The target was a glyoxalase/bleomycin resistance protein/dioxygenase superfamily protein from Companilactobacillus, with the sequence: MIYVDDVDMSVEFWTEEFGANVVARQTLNGGYQNVIVGISSEVELSIFPRDYIRIYSPEVAENVPSLMFFSNDFDKLHDELISAGEITEVNGVLTFNFQDPEGNYFVVAKAE

The starting binder was a nanobody of 112 residues: EVQLVESGGGLVQAGGSLRLSCVASGINIRIASMAWYRQPPGNERDWVATIFGKYVSYADSVKGRFTVSRDNAKNTLYLQMNSLEPEDTATYYCWDASRRIWGQGTLVTVSS

Co-folded model of the target and the binder:
Amino acid sequence: MIYVDDVDMSVEFWTEEFGANVVARQTLNGGYQNVIVGISSEVELSIFPRDYIRIYSPEVAENVPSLMFFSNDFDKLHDELISAGEITEVNGVLTFNFQDPEGNYFVVAKAE
Amino acid sequence: EVQLVESGGGLVQAGGSLRLSCVASGINIRIASMAWYRQPPGNERDWVATIFGKYVSYADSVKGRFTVSRDNAKNTLYLQMNSLEPEDTATYYCWDASRRIWGQGTLVTVSS
Repeated sequence: MIYVDDVDMSVEFWTEEFGANVVARQTLNGGYQNVIVGISSEVELSIFPRDYIRIYSPEVAENVPSLMFFSNDFDKLHDELISAGEITEVNGVLTFNFQDPEGNYFVVAKAE
Repeated sequence: EVQLVESGGGLVQAGGSLRLSCVASGINIRIASMAWYRQPPGNERDWVATIFGKYVSYADSVKGRFTVSRDNAKNTLYLQMNSLEPEDTATYYCWDASRRIWGQGTLVTVSS
């Protein structure tokens, strides 16, 4: 799960820059909504409003995601992501990191 | 070392305008996720606006009145505040989401 100030902007980032698709929109307490985006057929991100988390689950509000994505579009993502870092190699696997609009770091690894 | 220095706050009458500046050092604001927050007297800090690459978003309470922008050559983040209301009275903070660093804040007082 990731917690964001603006759900719609985060959804736009993941769909436009990372090629994710909206899978679902879910209703939460207090009139809030979360959005689930599909990164691949097996990987989804759930995007929650930070205001909701501060009210209903304050104990997790400081949690930071730590995720690695294996991608067949490695070179394209590296070229297009705003904050893509230098490509490095770890145990024969090419990787780079990037940030989302909340400043969370993620890793992309090249699929075999 | 990252530093964020806000300026441009002051006293303004309702309906007026102010432009806030946040000069950054030690980071490249072109690729960073940068935000403005504000803290009304006696209240918690509220999100105002985020800029990350081409992505810009605003809290509902300021949409259409406030504009966030940046000057990459000066490494400076701006907040143009128009049609100010007494409810906009707060200390305004610049935020680097990647490094989770706050500026010192600049006080904006909107008189009726």

Residues are numbered sequentially along each chain rather than by an antibody scheme. All structures and binding outcomes described here were computed, not measured.

The site combined a helical face (Met9, Glu12, Phe13, Glu16 and Glu17) with the acidic loop residues Asp5 and Asp6, a loop bearing Ile82 and Ser83, and the segment from Gln99 to Tyr105. In the starting model, the binder's CDR2 lay against the helix and neighbouring loops, CDR1 reached target Pro101, CDR3 met target Gln99, and framework residues covered the acidic loop.

The first variant, Phe52 to Trp in CDR2, was predicted to be severely detrimental. The phenyl ring had nestled among target Phe13, Ile82, Ser83, Gln99, Asp100 and Pro101, whereas the tryptophan variant could not be placed reliably on the target. The larger indole probably did not fit this pocket, and Phe52 was retained.

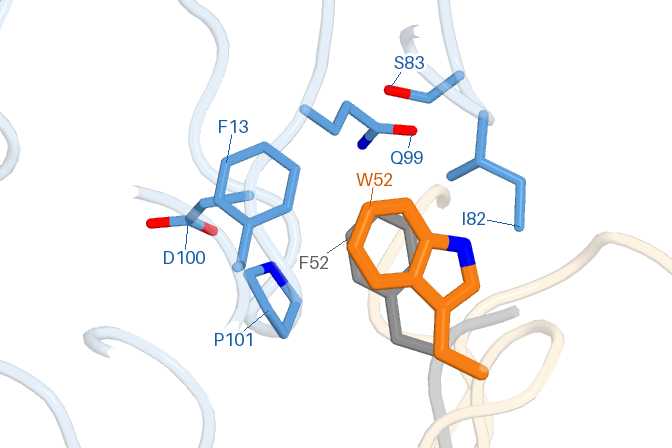
Phe52 to Trp, with the old side chain in gray, the new one in orange, and target residues including Phe13, Ile82 and Pro101 in blue. The close-ups each come from a single predicted structure, whose polar contacts are dashed; a bond that most other predictions lack is treated as absent in the text.

When Ile31 to Arg was applied in CDR1, predicted binding remained about the same. Isoleucine had only grazed target Ile82 and Ser83, while arginine formed hydrogen bonds to the backbone of target Ile82 and Ala84. The cost of ordering and desolvating a long, charged side chain may have cancelled that gain, and the substitution was not kept.

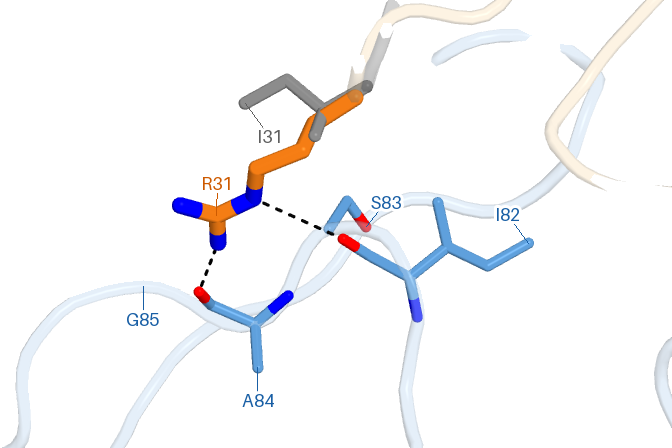
Ile31 to Arg beside target Ile82, Ser83, Ala84 and Gly85.

Val56 to Phe, in CDR2, tended to leave modelled binding alone. Both side chains made only marginal contact with target Met9, suggesting that the added bulk found no surface to bury. Valine stayed in place.

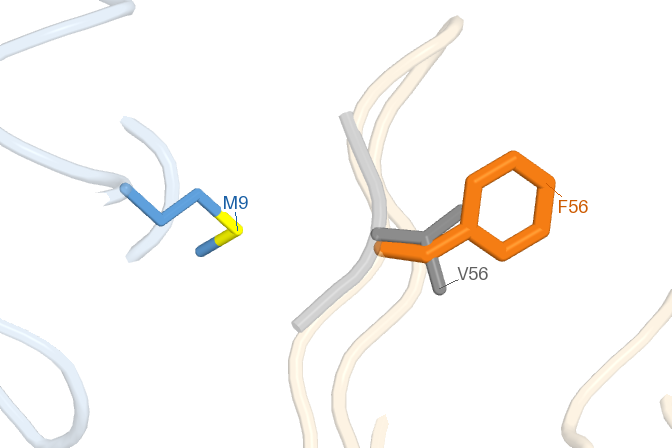
Val56 to Phe beside target Met9.

Relative to the running best, Ala97 to Lys in CDR3 made the nanobody a better predicted binder. Alanine had scarcely reached the target, but lysine lay against target Glu102 and formed salt bridges with both it and Asp5. Binder Ser98 also settled against target Gly103, while binder Arg100 lost a hydrogen bond to target Asn104. A long cationic side chain appeared well suited to spanning the two acidic loops, and this variant became the running best.

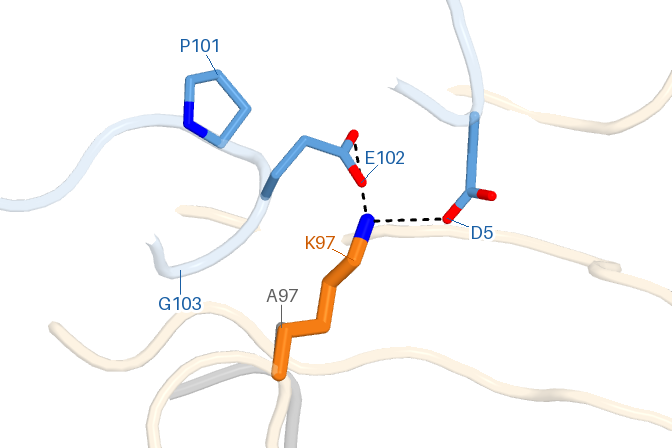
Ala97 to Lys with target Asp5, Pro101, Glu102 and Gly103.

Once tested, Ser57 to Gly in CDR2 came out ahead of the running best in the predictions. Serine had rested on target Asp6 and Met9 and hydrogen-bonded to the aspartate, contacts that glycine largely gave up. However, the backbone of binder Tyr58 now bonded to target Asp6, and binder Tyr55 reached target Glu16, although binder Lys54 lost its salt bridge to target Glu17. Removing the side chain may have let the backbone settle more favorably, and Gly57 was carried forward.

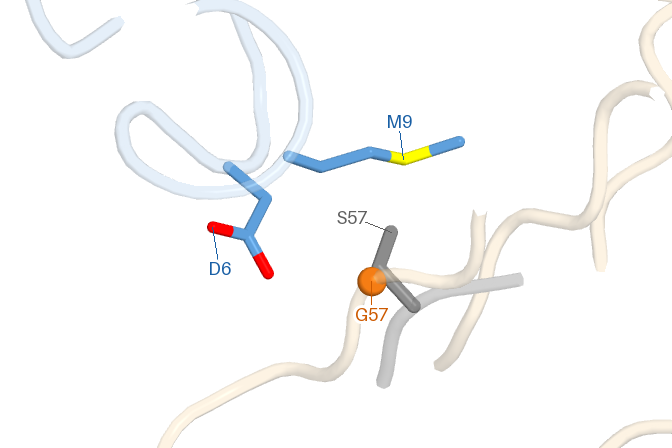
Ser57 to Gly with target Asp6 and Met9.

The Ile29 to Val variant, in CDR1, was predicted to be inconsequential. Neither residue made lasting contact with the target, so the lost methyl group had no evident role at the interface. The running best was unchanged.

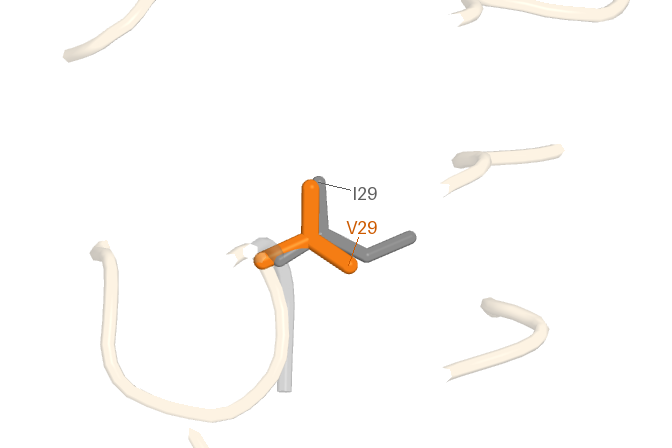
Ile29 to Val, with no target residue near enough to be drawn.

When Tyr55 to Ser was applied in CDR2, predicted binding weakened sharply. Tyrosine had covered target Met9, Glu12, Phe13, Glu16, Glu17 and Ile82 and hydrogen-bonded to Glu17. With serine, no dependable binding arrangement emerged, presumably because so short a side chain could not cover the helical face. The variant was discarded.

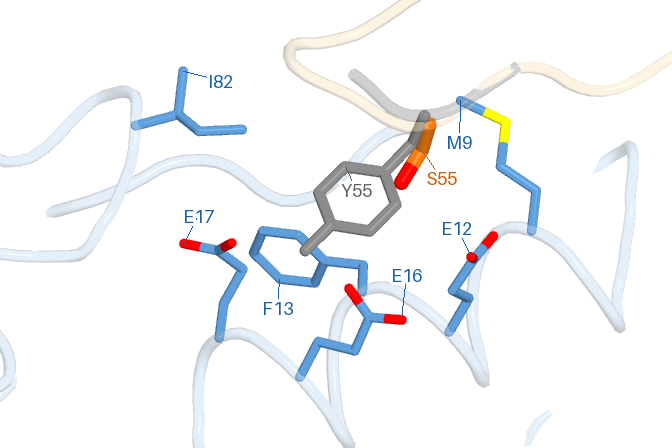
Tyr55 to Ser, laid onto the earlier design's pose, with target residues including Met9, Phe13 and Glu17.

Ser98 to Gly, in CDR3, had little effect on computed binding. It removed a hydrogen bond to target Gln99 and most of the contact with target Gly103 and Tyr105, while binder Tyr55 gained a hydrogen bond to target Glu16. Either the serine contributed little or the new bond compensated for it. Ser98 was retained.

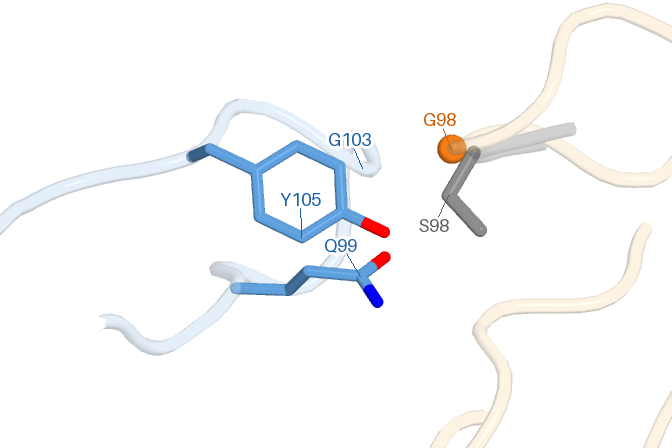
Ser98 to Gly with target Gln99, Gly103 and Tyr105.

Relative to the running best, Ser33 to Leu in CDR1, combined with Thr50 to Ser, Ile51 to Leu and Gly53 to Asn in CDR2, gave a far poorer predicted binder. Leu33 exchanged a hydrogen bond to the backbone of target Pro101 for packing against that residue and Gln99. Binder positions 50 and 51 met target Met9 much as before, and Asn53 rested on target Ile82. Although binder Lys97 gained a bond to the target Pro101 backbone, binder Phe52 lost contact with target Gln99 and Asp100. Leucine may have crowded the phenylalanine, but no single substitution could be blamed, and none was kept.

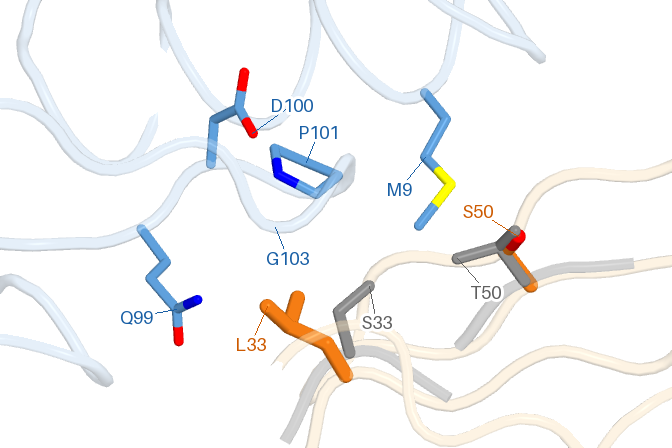
Ser33 to Leu and Thr50 to Ser, with target residues including Met9, Gln99 and Pro101.

Tested together, Asn28 to Asp and Ala32 to Ser in CDR1, Gly57 to Ser in CDR2 and Ser98 to Gly in CDR3 fell behind the running best in predicted binding. The CDR1 positions had no stable contacts, and Gly98 again lost the bond to target Gln99. Ser57 recovered its original contacts, while the bond between the binder's Tyr58 backbone and target Asp6 disappeared. This mirrored the earlier change at position 57, making the reversion a plausible but unproven cause. The combination was set aside.

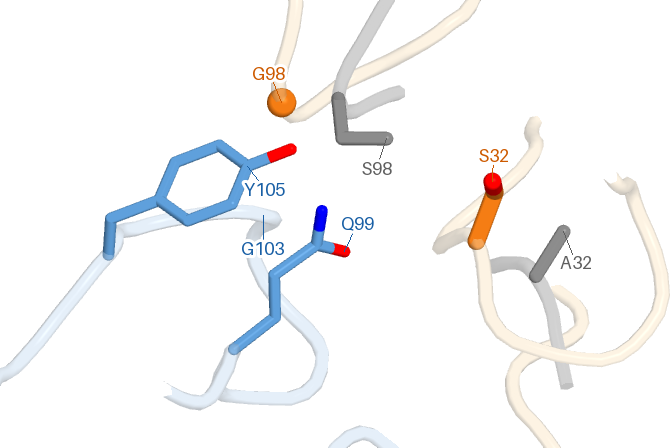
Ser98 to Gly and Ala32 to Ser, with target Gln99, Gly103 and Tyr105.

The Gly53 to His variant, in CDR2, was predicted to be beneficial. Glycine had hardly reached target Ile82, whereas the imidazole lay against it, apparently taking over from binder Ile31 and Phe52. This packing may have outweighed both the loss of packing between binder Tyr55 and target Glu16 and the new proximity of binder Lys97 to the similarly charged target Arg50. His53 joined the running best.

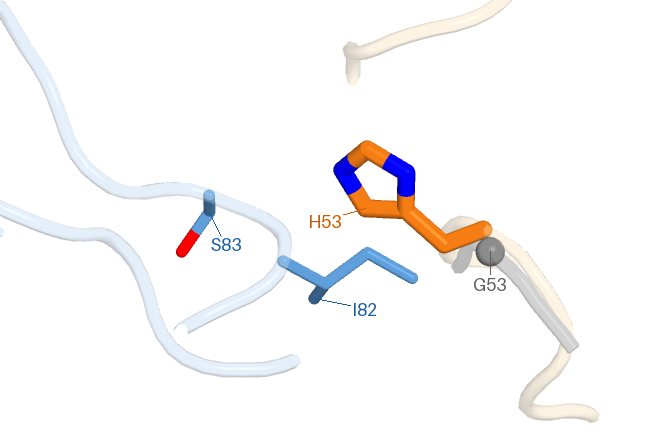
Gly53 to His with target Ile82 and Ser83.

When Tyr55 to Gln was applied in CDR2, modelled binding deteriorated greatly. Tyrosine had spread across the target helix and hydrogen-bonded to its Glu16 and Glu17, but the glutamine variant adopted no convincing position. A flexible polar chain seemed unable to replace the broad ring, and it was rejected.

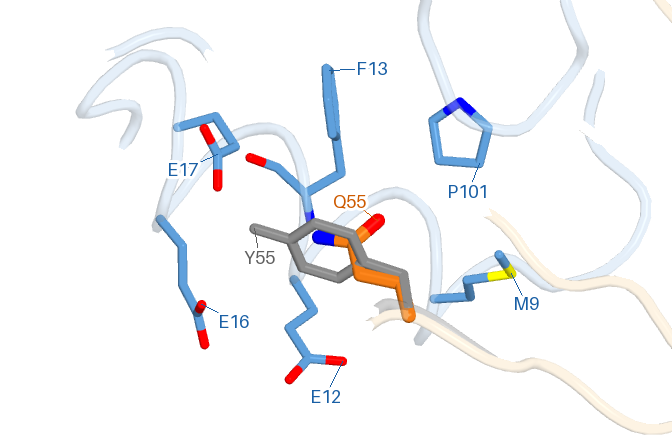
Tyr55 to Gln, laid onto the earlier design's pose, with target residues including Phe13, Glu16 and Glu17.

Tyr55 to Ile, at the same position, worsened predicted binding by a wide margin. Isoleucine still touched target Met9, Glu12 and Phe13 but could not hydrogen-bond to target Glu16 or Glu17. Binder His53 picked up a bond to target Glu17, while binder Lys54 lost a salt bridge to target Glu16. Hydrophobic contact alone thus appeared insufficient, and tyrosine, offering both a ring and a hydroxyl, was retained.

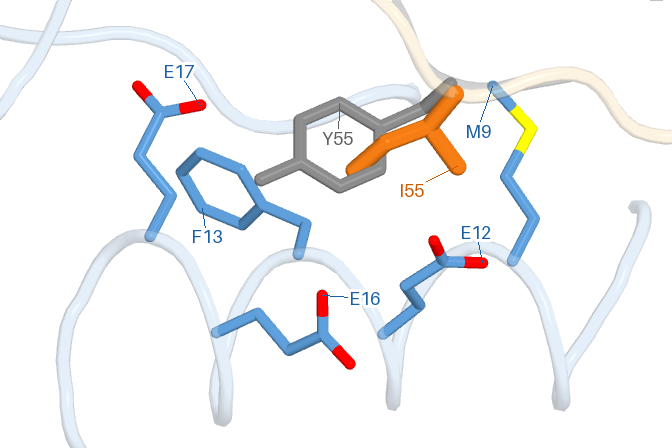
Tyr55 to Ile with target Met9, Glu12, Phe13, Glu16 and Glu17.

Relative to the running best, Phe52 to Met in CDR2 gave a roughly equivalent predicted binder. Methionine preserved contact with target Phe13, Gln99, Asp100 and Pro101, though not Ser83. Binder Ile31, Ser33 and His53 gained contacts with target Ile82, Pro101 and Glu17, respectively. The pocket seemed to accept a flexible hydrophobic chain more readily than a bulky indole, but methionine was not adopted.

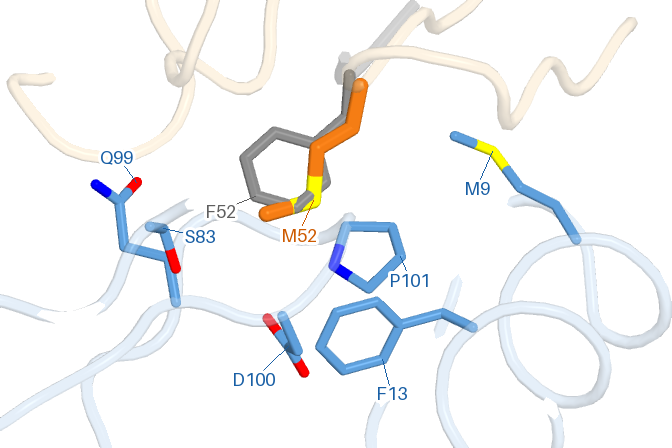
Phe52 to Met, with target residues including Phe13, Ser83 and Pro101.

Tested as a group, Ile29 to Val and Ala32 to Thr in CDR1, with Phe52 to Tyr and Val56 to Thr in CDR2, were predicted to come out ahead of the running best. Binder positions 29 and 32 still lacked stable contacts, and position 56 only brushed target Met9. Tyr52 kept the phenylalanine's contacts, reached target Ile82, and hydrogen-bonded to target Ser83 and the Gln99 backbone. Binder Ile31, Ser33 and His53 gained the same contacts as in the methionine variant. The new hydroxyl at position 52 was therefore a plausible source of the gain, although no variant isolated it. All four substitutions were carried forward.

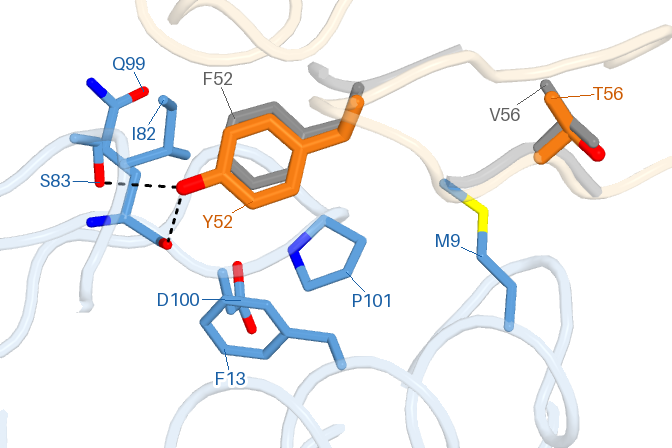
Phe52 to Tyr and Val56 to Thr, with target residues including Met9, Phe13, Ser83 and Gln99.

The Tyr58 to Phe variant, in CDR2, was computed to be about neutral. This position bonded to target Asp6 through its backbone in both cases, which probably made the hydroxyl dispensable. Tyr58 remained.

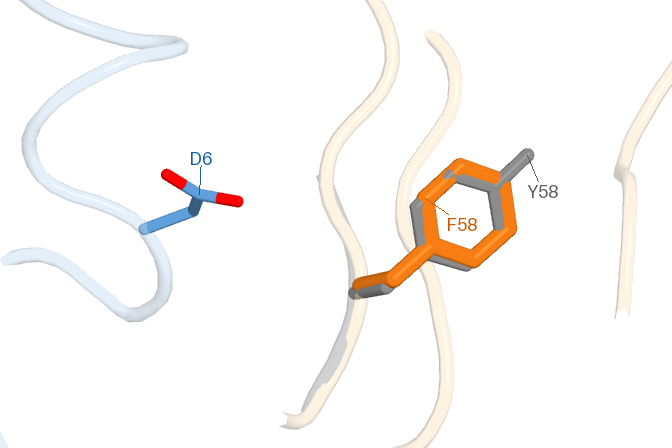
Tyr58 to Phe beside target Asp6.

When Asn28 to Asp was applied alone in CDR1, expected binding was essentially unchanged. Neither residue engaged the target consistently, so the added charge presumably lay too far away to matter. The substitution was not kept.

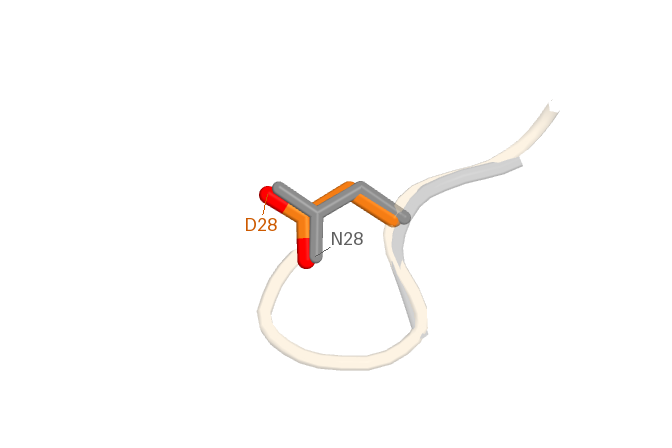
Asn28 to Asp, with no target residue near enough to be drawn.

The best design overall carried Ile29 to Val, Ala32 to Thr, Phe52 to Tyr, Gly53 to His, Val56 to Thr, Ser57 to Gly and Ala97 to Lys. It was predicted to bind far better than the starting nanobody, and its interface was modelled with confidence. Its sequence was: EVQLVESGGGLVQAGGSLRLSCVASGINVRITSMAWYRQPPGNERDWVATIYHKYTGYADSVKGRFTVSRDNAKNTLYLQMNSLEPEDTATYYCWDKSRRIWGQGTLVTVSS

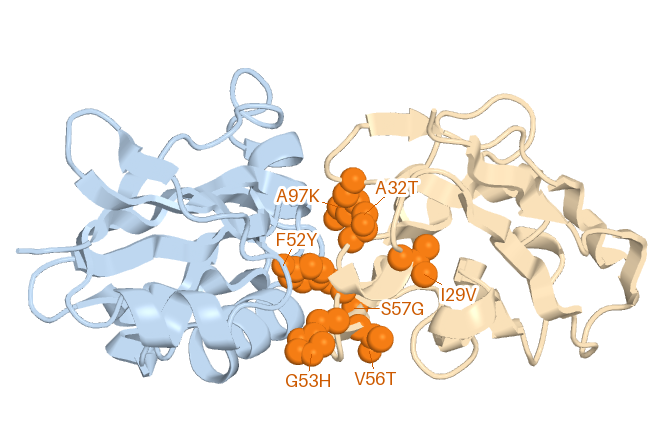
The whole final complex, with the target in pale blue, the binder in pale orange, and side chains that differ from the start as orange spheres.

Taken together, the predictions favored an interface carried by binder positions 52 and 55. Position 55 called for tyrosine, with its ring across the target helix and its hydroxyl at the acidic edge. Position 52 accepted phenylalanine or methionine, and in the best design held a tyrosine that also bonded to the pocket's polar groups. Around these, the models preferred lysine at 97 between target Asp5 and Glu102, histidine at 53 against target Ile82, and glycine at 57, beside a backbone bond to target Asp6. The single substitutions tried at binder positions 28, 29, 31, 56, 58 and 98 mattered little. The predictions argued against tryptophan at 52, against serine, glutamine or isoleucine at 55, and against the combination of Leu33, Ser50, Leu51 and Asn53.